# Mutating a nanobody against a putative pterin-4-alpha-carbinolamine dehydratase

A helical phenylalanine, with a lysine and an aspartate close by, marks the site on our target, a putative pterin-4-alpha-carbinolamine dehydratase from Verrucomicrobiota. The binder is a 126-residue nanobody. All structures and binding outcomes here are computed, and none has been measured.

Target: MACLAPITNGMIDSMTNTDAVSPSELAGFLETCSGWSQKESEICRTFQFQTFLKAIDFVQAVARVAEEAGHHPDISVHYNKVTLSLMTHSKGCLTTADFEVARRLNELVS

Starting nanobody: EVQLVESGGGLVQAGDSLRLSCTASGRTYLIYAYAWFRQAPGKEREFVSVIRSLVDKTDYADSVRGRFSISADSAKNTVYLQMNSLKPEDTAVYYCAVTTRPLRIRVYRPESYDHWGQGTQVTVSS

The predicted pose of the binder on its target:
Amino acid sequence: MACLAPITNGMIDSMTNTDAVSPSELAGFLETCSGWSQKESEICRTFQFQTFLKAIDFVQAVARVAEEAGHHPDISVHYNKVTLSLMTHSKGCLTTADFEVARRLNELVS
Amino acid sequence: EVQLVESGGGLVQAGDSLRLSCTASGRTYLIYAYAWFRQAPGKEREFVSVIRSLVDKTDYADSVRGRFSISADSAKNTVYLQMNSLKPEDTAVYYCAVTTRPLRIRVYRPESYDHWGQGTQVTVSS
Repeated sequence: MACLAPITNGMIDSMTNTDAVSPSELAGFLETCSGWSQKESEICRTFQFQTFLKAIDFVQAVARVAEEAGHHPDISVHYNKVTLSLMTHSKGCLTTADFEVARRLNELVS
Repeated sequence: EVQLVESGGGLVQAGDSLRLSCTASGRTYLIYAYAWFRQAPGKEREFVSVIRSLVDKTDYADSVRGRFSISADSAKNTVYLQMNSLKPEDTAVYYCAVTTRPLRIRVYRPESYDHWGQGTQVTVSS
């Protein structure tokens, strides 16, 4: 995990990234932004809907939010469940952009 | 190209009920919310009720909470407003509105809605 890796003993870690969220910022996000959890260097949430068609409608809404933000989750659909996964691929880590998009995505179902 | 057609308005007595409906037709994008607004003579258009279509979450203006009920049938692109215990103060033109954009802000503002019906008159006599 390039952005979240701890500083290694006795070494200046060139992988430290000023855009990367800190462990405390990530912990705070996970406590306050419902339904999201960490998986390695990503944040993930599975959304469940009453019908397959509502799940597909949600995917369309996610696409619109992602295009407006210029920041796109990985999207996985299994019947009435949609799993979204976010990270900042250009940085190799989580950034505040991931948190901002996740909050917007939660608003779609709030 | 999205067209909204309201129906169900009319003249009733205080204490009566009415049910409004609004059907969206034409080339329809995903509808994220259906709302009812109303405008009384000499007043600005005000929020009445909203339903968010993905999860059927509802909200109401304080003046109608407990008396009005909003529901939707997303398969038919139709929203309903059940209006019970009507009062003369409820007299207004009622407008159906929808948004085809994901909502980021409170849904109480008319500016959040990109398609509107022509309105249906509700008159409640005392």

Numbering is sequential along each chain, with no antibody scheme. Residues belong to the binder unless labelled as the target's. Each variant is built on the current lead, initially the starting nanobody, and replaces it only if predicted to bind better.

## 1. R101E + L103N

In CDR3, R101 grazes target R64 and L103 grazes target E107. Our model suggests that this pair has little effect on recognition.

E101 forms a salt bridge with target R64 but sits near the like-charged target E68, so attraction and repulsion may cancel. N103 rests against target R104.

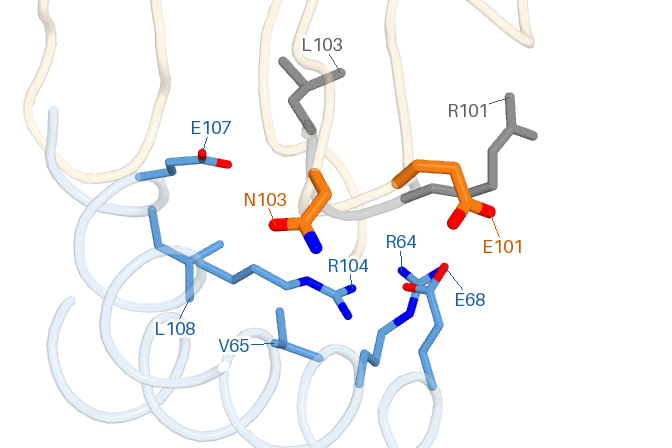
R101E and L103N near target R64, E68, R104 and E107, with old side chains gray, new ones orange and target residues blue. Each close-up shows one of several predicted models, with close polar atoms joined by dashes; the text counts only contacts that most of the models share.

## 2. Y32E + T100H

Y32 in CDR1 lies against target A61, and the T100 backbone hydrogen-bonds to target R64. Here's my read on the prediction: probably a large loss in affinity.

No reliable binding pose emerges. A carboxylate may suit the nonpolar alanine poorly, though histidine's bulk could also contribute.

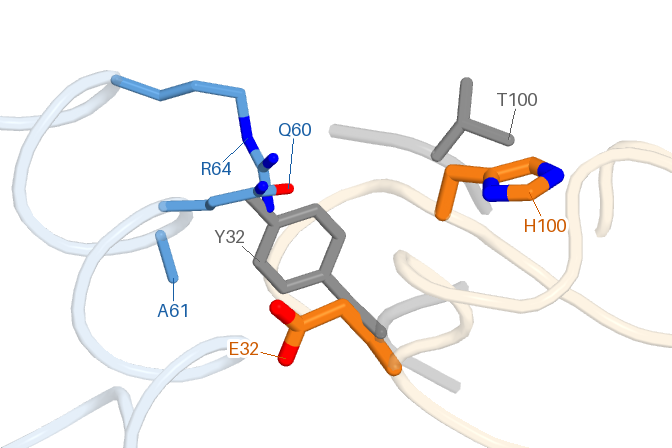
Y32E and T100H beside target Q60, A61 and R64.

## 3. D56E + T100N

D56 in CDR2 forms a salt bridge with target K54, while T100 bonds through its backbone to target R64. The pair seems to diminish predicted affinity.

The model cannot place this variant confidently. Glutamate keeps the charge, but its extra methylene may misalign the bridge; T100N's share is unknown.

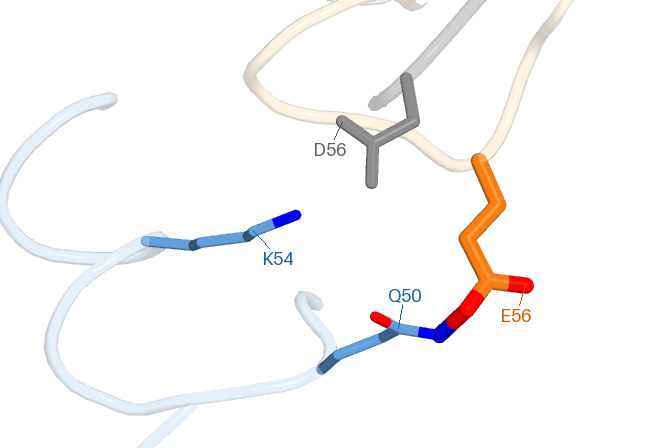
D56E with target Q50 and K54.

## 4. L30Q + L54R

L30 in CDR1 touches target D57, and L54 in CDR2 nestles against target D57, F58 and L108. With these mutations, the binder is expected to bind far less tightly.

Its pose is uncertain. Arginine plausibly pays heavily for bringing a charge into a largely hydrophobic patch beside target K54.

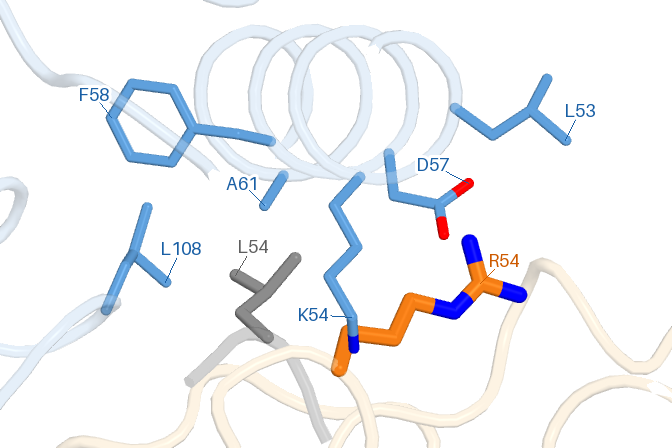
L54R, laid onto the earlier design's pose, among target K54, D57, F58 and L108.

## 5. L30H + T100W

Both rings replace residues contacting one helix: L30 at target D57 and T100 at target R64. Our model suggests that they hinder recognition.

No dependable pose results. Tryptophan may crowd the backbone bond at position 100, but the two effects cannot be separated.

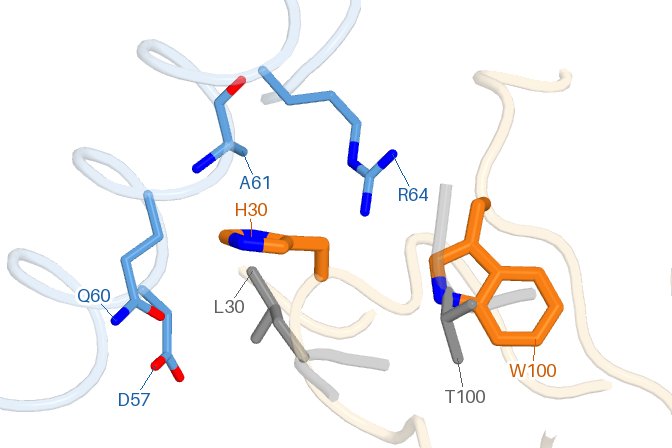
L30H and T100W near target D57, Q60, A61 and R64.

## 6. L30I + L54A

Both leucines touch target D57, and L54 also covers target F58 and L108. My read on this prediction: probably a steep drop in affinity.

The docking is unresolved. Alanine likely leaves the hydrophobic patch underfilled, a more drastic change than swapping leucine for its isomer.

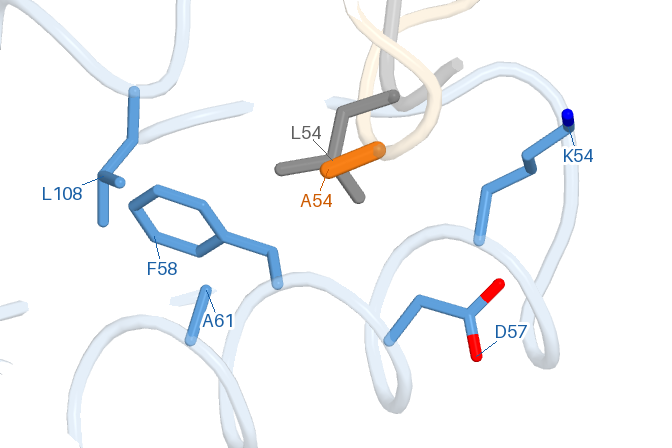
L54A facing target D57, F58 and L108.

## 7. Y32I + T100D

Y32 contacts target A61, and T100 offers its backbone to target R64. These mutations seem to leave predicted affinity intact.

I32 only brushes target A61, while D100 forms a salt bridge with target R64. Y29 also meets that arginine, binder R104 pairs with target E107, and K57 leaves target S110. Gains and losses may balance, and the lead stays unchanged.

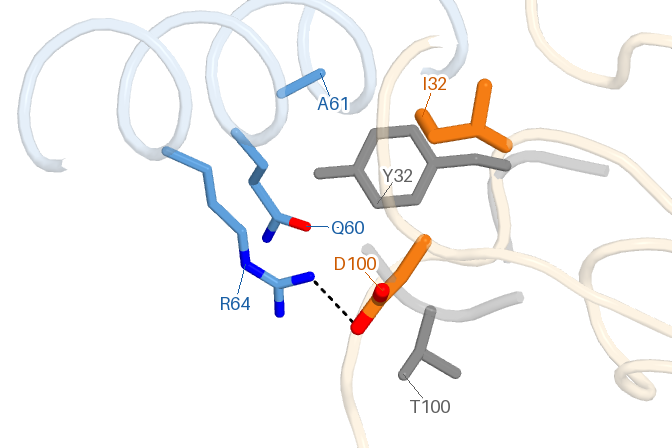
Y32I and T100D alongside target Q60, A61 and R64.

## 8. L30Y + D56E

L30 rests on target D57, and D56 pairs with target K54. With this combination, the binder is expected to bind less tightly.

The model finds no convincing pose. A second setback involving D56E hints that the acid's length matters, although it again has a companion mutation.

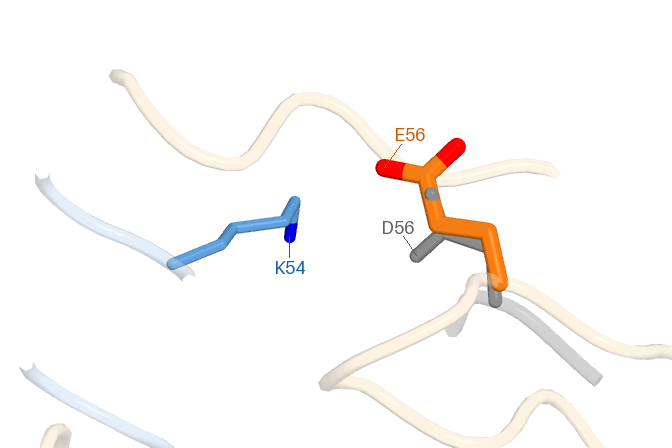
D56E next to target K54.

## 9. S53T + R101D

The S53 backbone in CDR2 hydrogen-bonds to target K54, and R101 skims target R64. Our model suggests that the pair enhances recognition, making this the current lead.

T53 keeps the backbone bond, and D101 still only skims target R64. Y32 gains a hydrogen bond to the target D57 backbone, and L103 reaches target V65. Removing a positive charge near arginine may help, but the neutral result with R101E + L103N cautions against crediting charge alone.

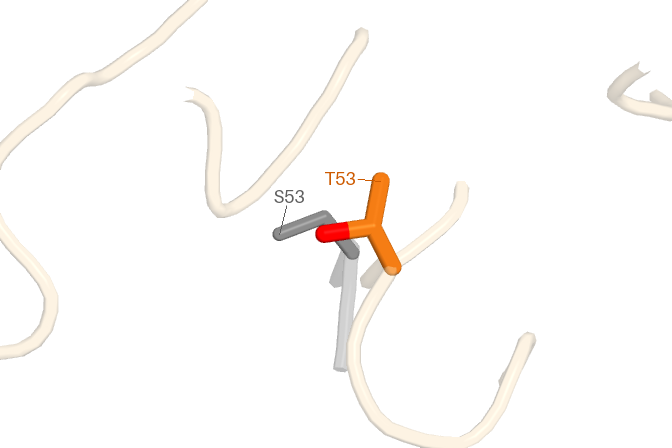
S53T, with no target residue close enough to be drawn.

## 10. L30G + L54D

In the current lead, L30 just brushes target Q60, while L54 sits against target D57, F58 and L108. Here's my read: probably a large loss in predicted affinity.

No trustworthy pose appears. Aspartate would remove hydrophobic contact and put a like charge beside target D57.

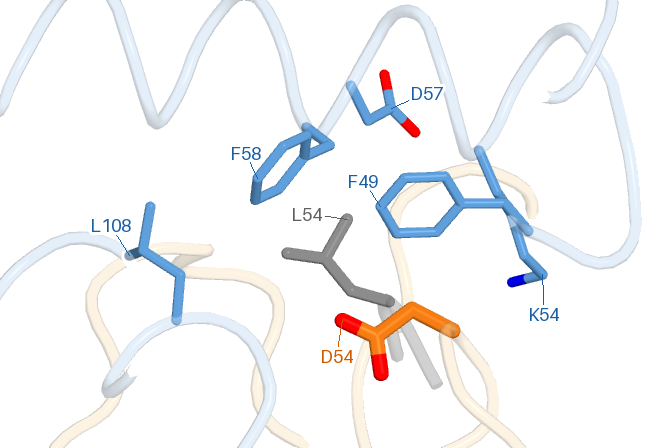
L54D surrounded by target F49, K54, D57, F58 and L108.

## 11. L30G + R104G

L30 has only its glancing contact with target Q60, and binder R104 in CDR3 has no persistent partner. The two glycines seem to enhance predicted affinity and are carried forward.

The G30 backbone hydrogen-bonds to target D57, and Y32 settles against that residue, perhaps because CDR1 can approach more closely. G104 makes no steady contact. R52 loses its bonds to the target E107 and S110 backbones, and L103 leaves target V65. Since L30G is tolerated here, L54D probably drove the previous loss.

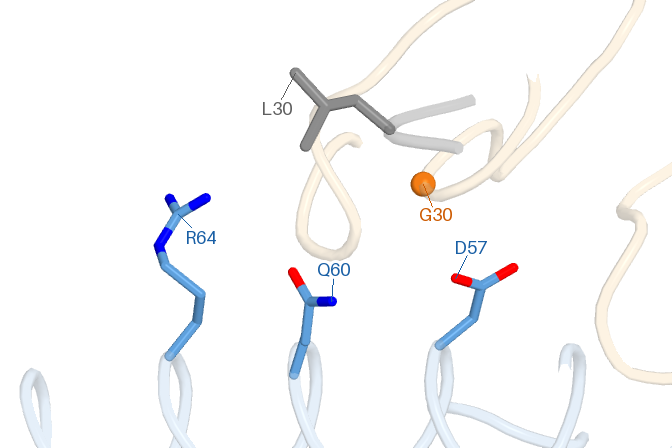
L30G near target D57, Q60 and R64.

## 12. D56G + L103W

D56 bridges to target K54, and L103 leans on target R64. With these changes, the binder is expected to bind much less tightly.

G56 has no lasting contact. W103 covers target V65 and L108, P102 reaches target L108, and R52 and T100 regain hydrogen bonds. The lost salt bridge may outweigh all this, though tryptophan could carry its own cost.

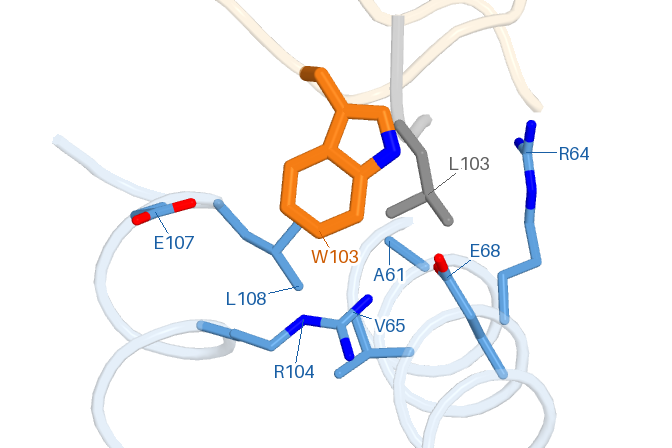
L103W among target R64, V65, E68, E107 and L108.

## 13. R106H + V107S

Neither R106 nor V107 in CDR3 touches the target consistently. Our model suggests that replacing them enhances recognition, and this variant becomes the current lead.

H106 hydrogen-bonds to the target E107 backbone and rests on target S110, while S107 stays unengaged. R52 bonds to the target S110 backbone, V55 meets target F49, and I105 meets target L108. The compact imidazole may fit the target's C-terminal end better than arginine, though V107S could also reshape the loop.

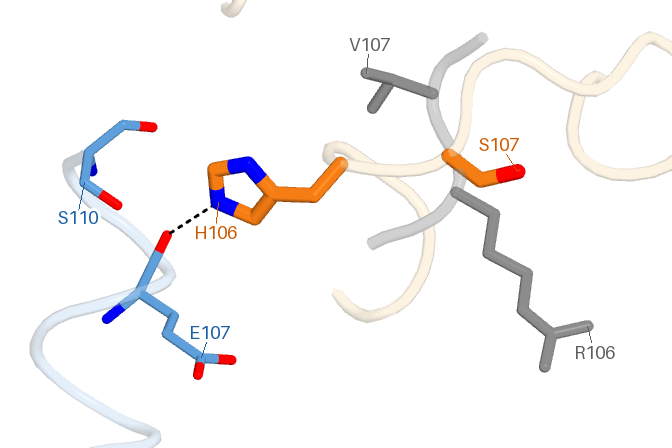
R106H and V107S near target E107 and S110, with the old binder laid onto the new pose.

## 14. T53V + L54I

T53 bonds through its backbone to target K54, and L54 lies against target D57 and F58. My read on the computed result: probably a loss in affinity.

V53 keeps that bond, and I54 keeps those contacts while adding target F49. Y32 gains a bond to the target A61 backbone. However, G30 and R52 lose their hydrogen bonds, and L103 leaves target R64. Isoleucine's earlier branch point, or the missing threonine hydroxyl, may shift the binder.

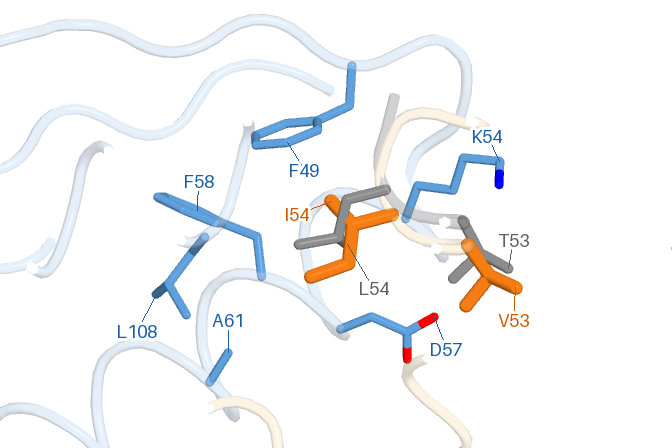
T53V and L54I near target F49, K54, D57 and F58.

## 15. L103Q + H106Y

L103 contacts target R64 and V65; H106 bonds to the target E107 backbone and touches target S110. This pair seems to diminish predicted affinity.

Q103 retains target V65 and hydrogen-bonds to target E68 and R104, and T100 regains its backbone bond. Y106 disengages, and a salt bridge that the lead's D101 makes with target R64 disappears, as do the V55 contact with target F49 and the I105 contact with target L108. Tyrosine may be too long to substitute for histidine.

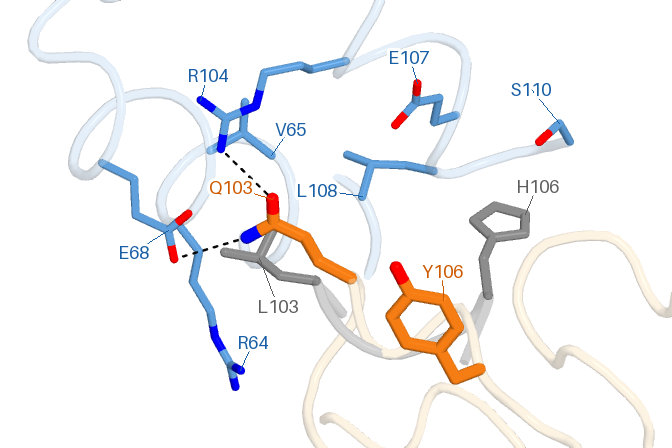
L103Q and H106Y with target R64, V65, E68, R104, E107 and S110.

## 16. R52Q + H106S

R52 in CDR2 bonds to the target S110 backbone, and H106 engages target E107 and S110. With both replaced, the binder is expected to bind less tightly.

Neither Q52 nor S106 holds a contact, probably for lack of reach. K57 picks up a bond to the target S110 backbone, but Y32 leaves target A61 and V55 leaves target F49.

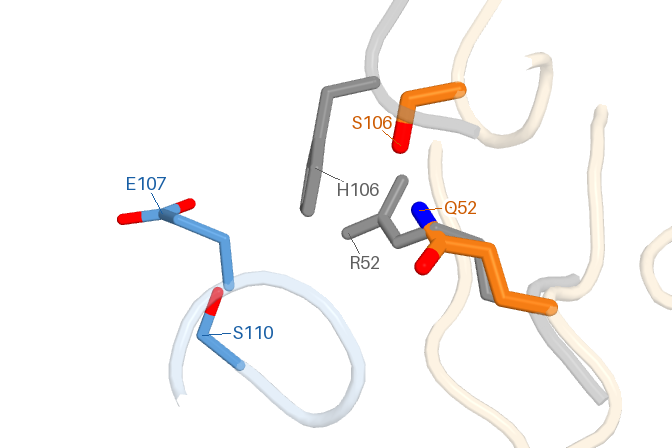
R52Q and H106S near target E107 and S110.

## 17. L54F + I105F

L54 rests against target D57 and F58, and I105 against target L108. Our model suggests that the two phenylalanines severely hinder recognition.

F54 spreads across target K54, D57, F58, A61 and L108, whereas F105 merely grazes target E107. R52 and L103 gain contacts near the target's C-terminus, but G30 and Y32 lose hold of target D57. The ring at 54 may wedge CDR1 away.

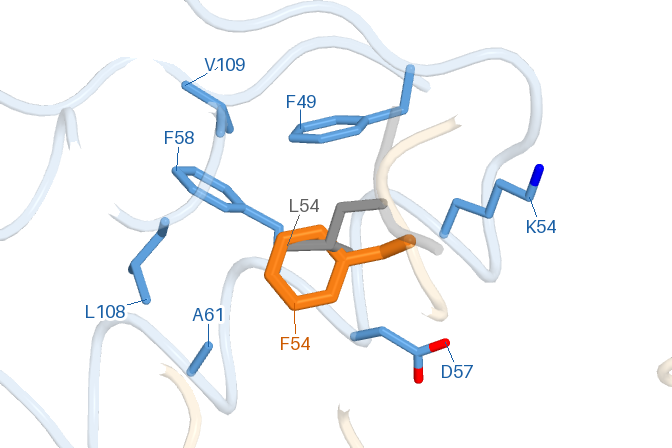
L54F amid target K54, D57, F58, A61 and L108.

## 18. Y29P + L54Y

Y29 in CDR1 has no stable target contact, while L54 meets target D57 and F58. Here's my read on the prediction: probably a major loss in affinity.

P29 remains unengaged. Y54 contacts target K54, F58 and L108 and bonds to the last one's backbone, but G30 loses target D57 and V55 loses target F49. Aromatic bulk may again displace neighbours, although proline could also distort CDR1.

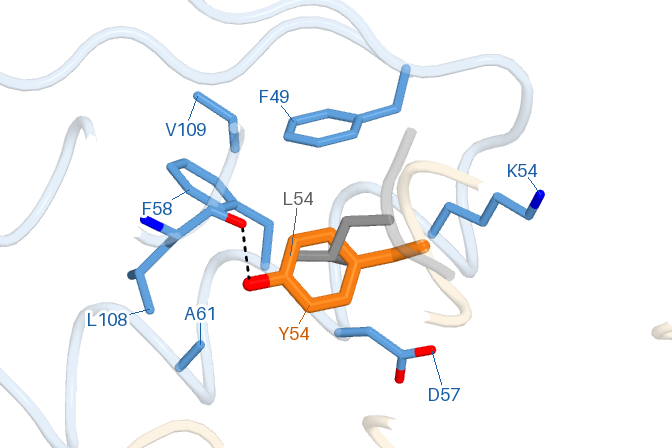
L54Y near target F49, K54, D57, F58 and L108.

## 19. L54W + P102E

L54 touches target D57 and F58, and P102 in CDR3 lies against target A61 and R64. These mutations seem to diminish predicted affinity sharply.

The model settles on no credible pose. Tryptophan is probably oversized, and glutamate gives up proline's rigidity and nonpolar surface.

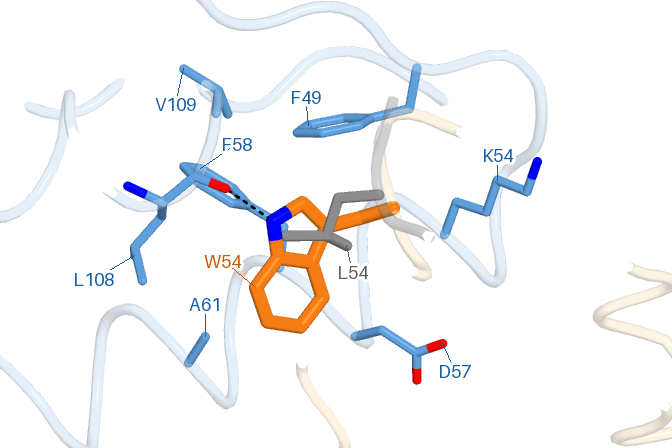
L54W beside target F49, D57, F58 and L108.

## The resulting design and what the target wants

The best design is variant 13, carrying L30G + S53T + R101D + R104G + R106H + V107S. Its interface is confidently modelled, and it is predicted to bind far better than the starting nanobody.

Final nanobody: EVQLVESGGGLVQAGDSLRLSCTASGRTYGIYAYAWFRQAPGKEREFVSVIRTLVDKTDYADSVRGRFSISADSAKNTVYLQMNSLKPEDTAVYYCAVTTDPLGIHSYRPESYDHWGQGTQVTVSS

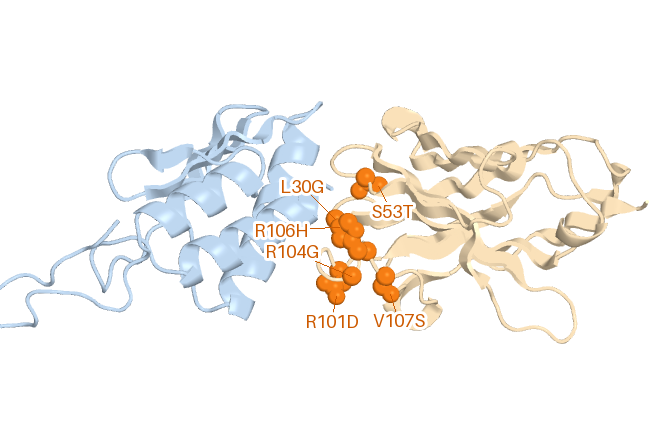
The whole final complex, with the target pale blue, the binder pale orange and side chains that differ from the start as orange spheres.

Because mutations came in pairs, individual preferences remain inferences. In CDR2, the predictions favor leucine at 54 against target D57 and F58, with nonpolar V55 on target F49 and V109. Target K54 takes a backbone bond from T53 and a salt bridge from the short acid D56.

In CDR1, they favor glycine at 30 and tyrosine at 32, both hydrogen-bonding to target D57. In CDR3, D101 supplies an acid for target R64, while nonpolar P102, L103 and I105 cover target A61, R64, V65 and L108. The target's C-terminal backbone suits donors with the right reach, R52 and H106.

The predictions argue most strongly against replacing L54: smaller, charged, aromatic and even isomeric substitutes all appear in weaker variants. They also disfavor lengthening or removing the acid at 56, swapping H106 for tyrosine or serine, and adding bulk that gains local contacts while loosening the hold on target D57.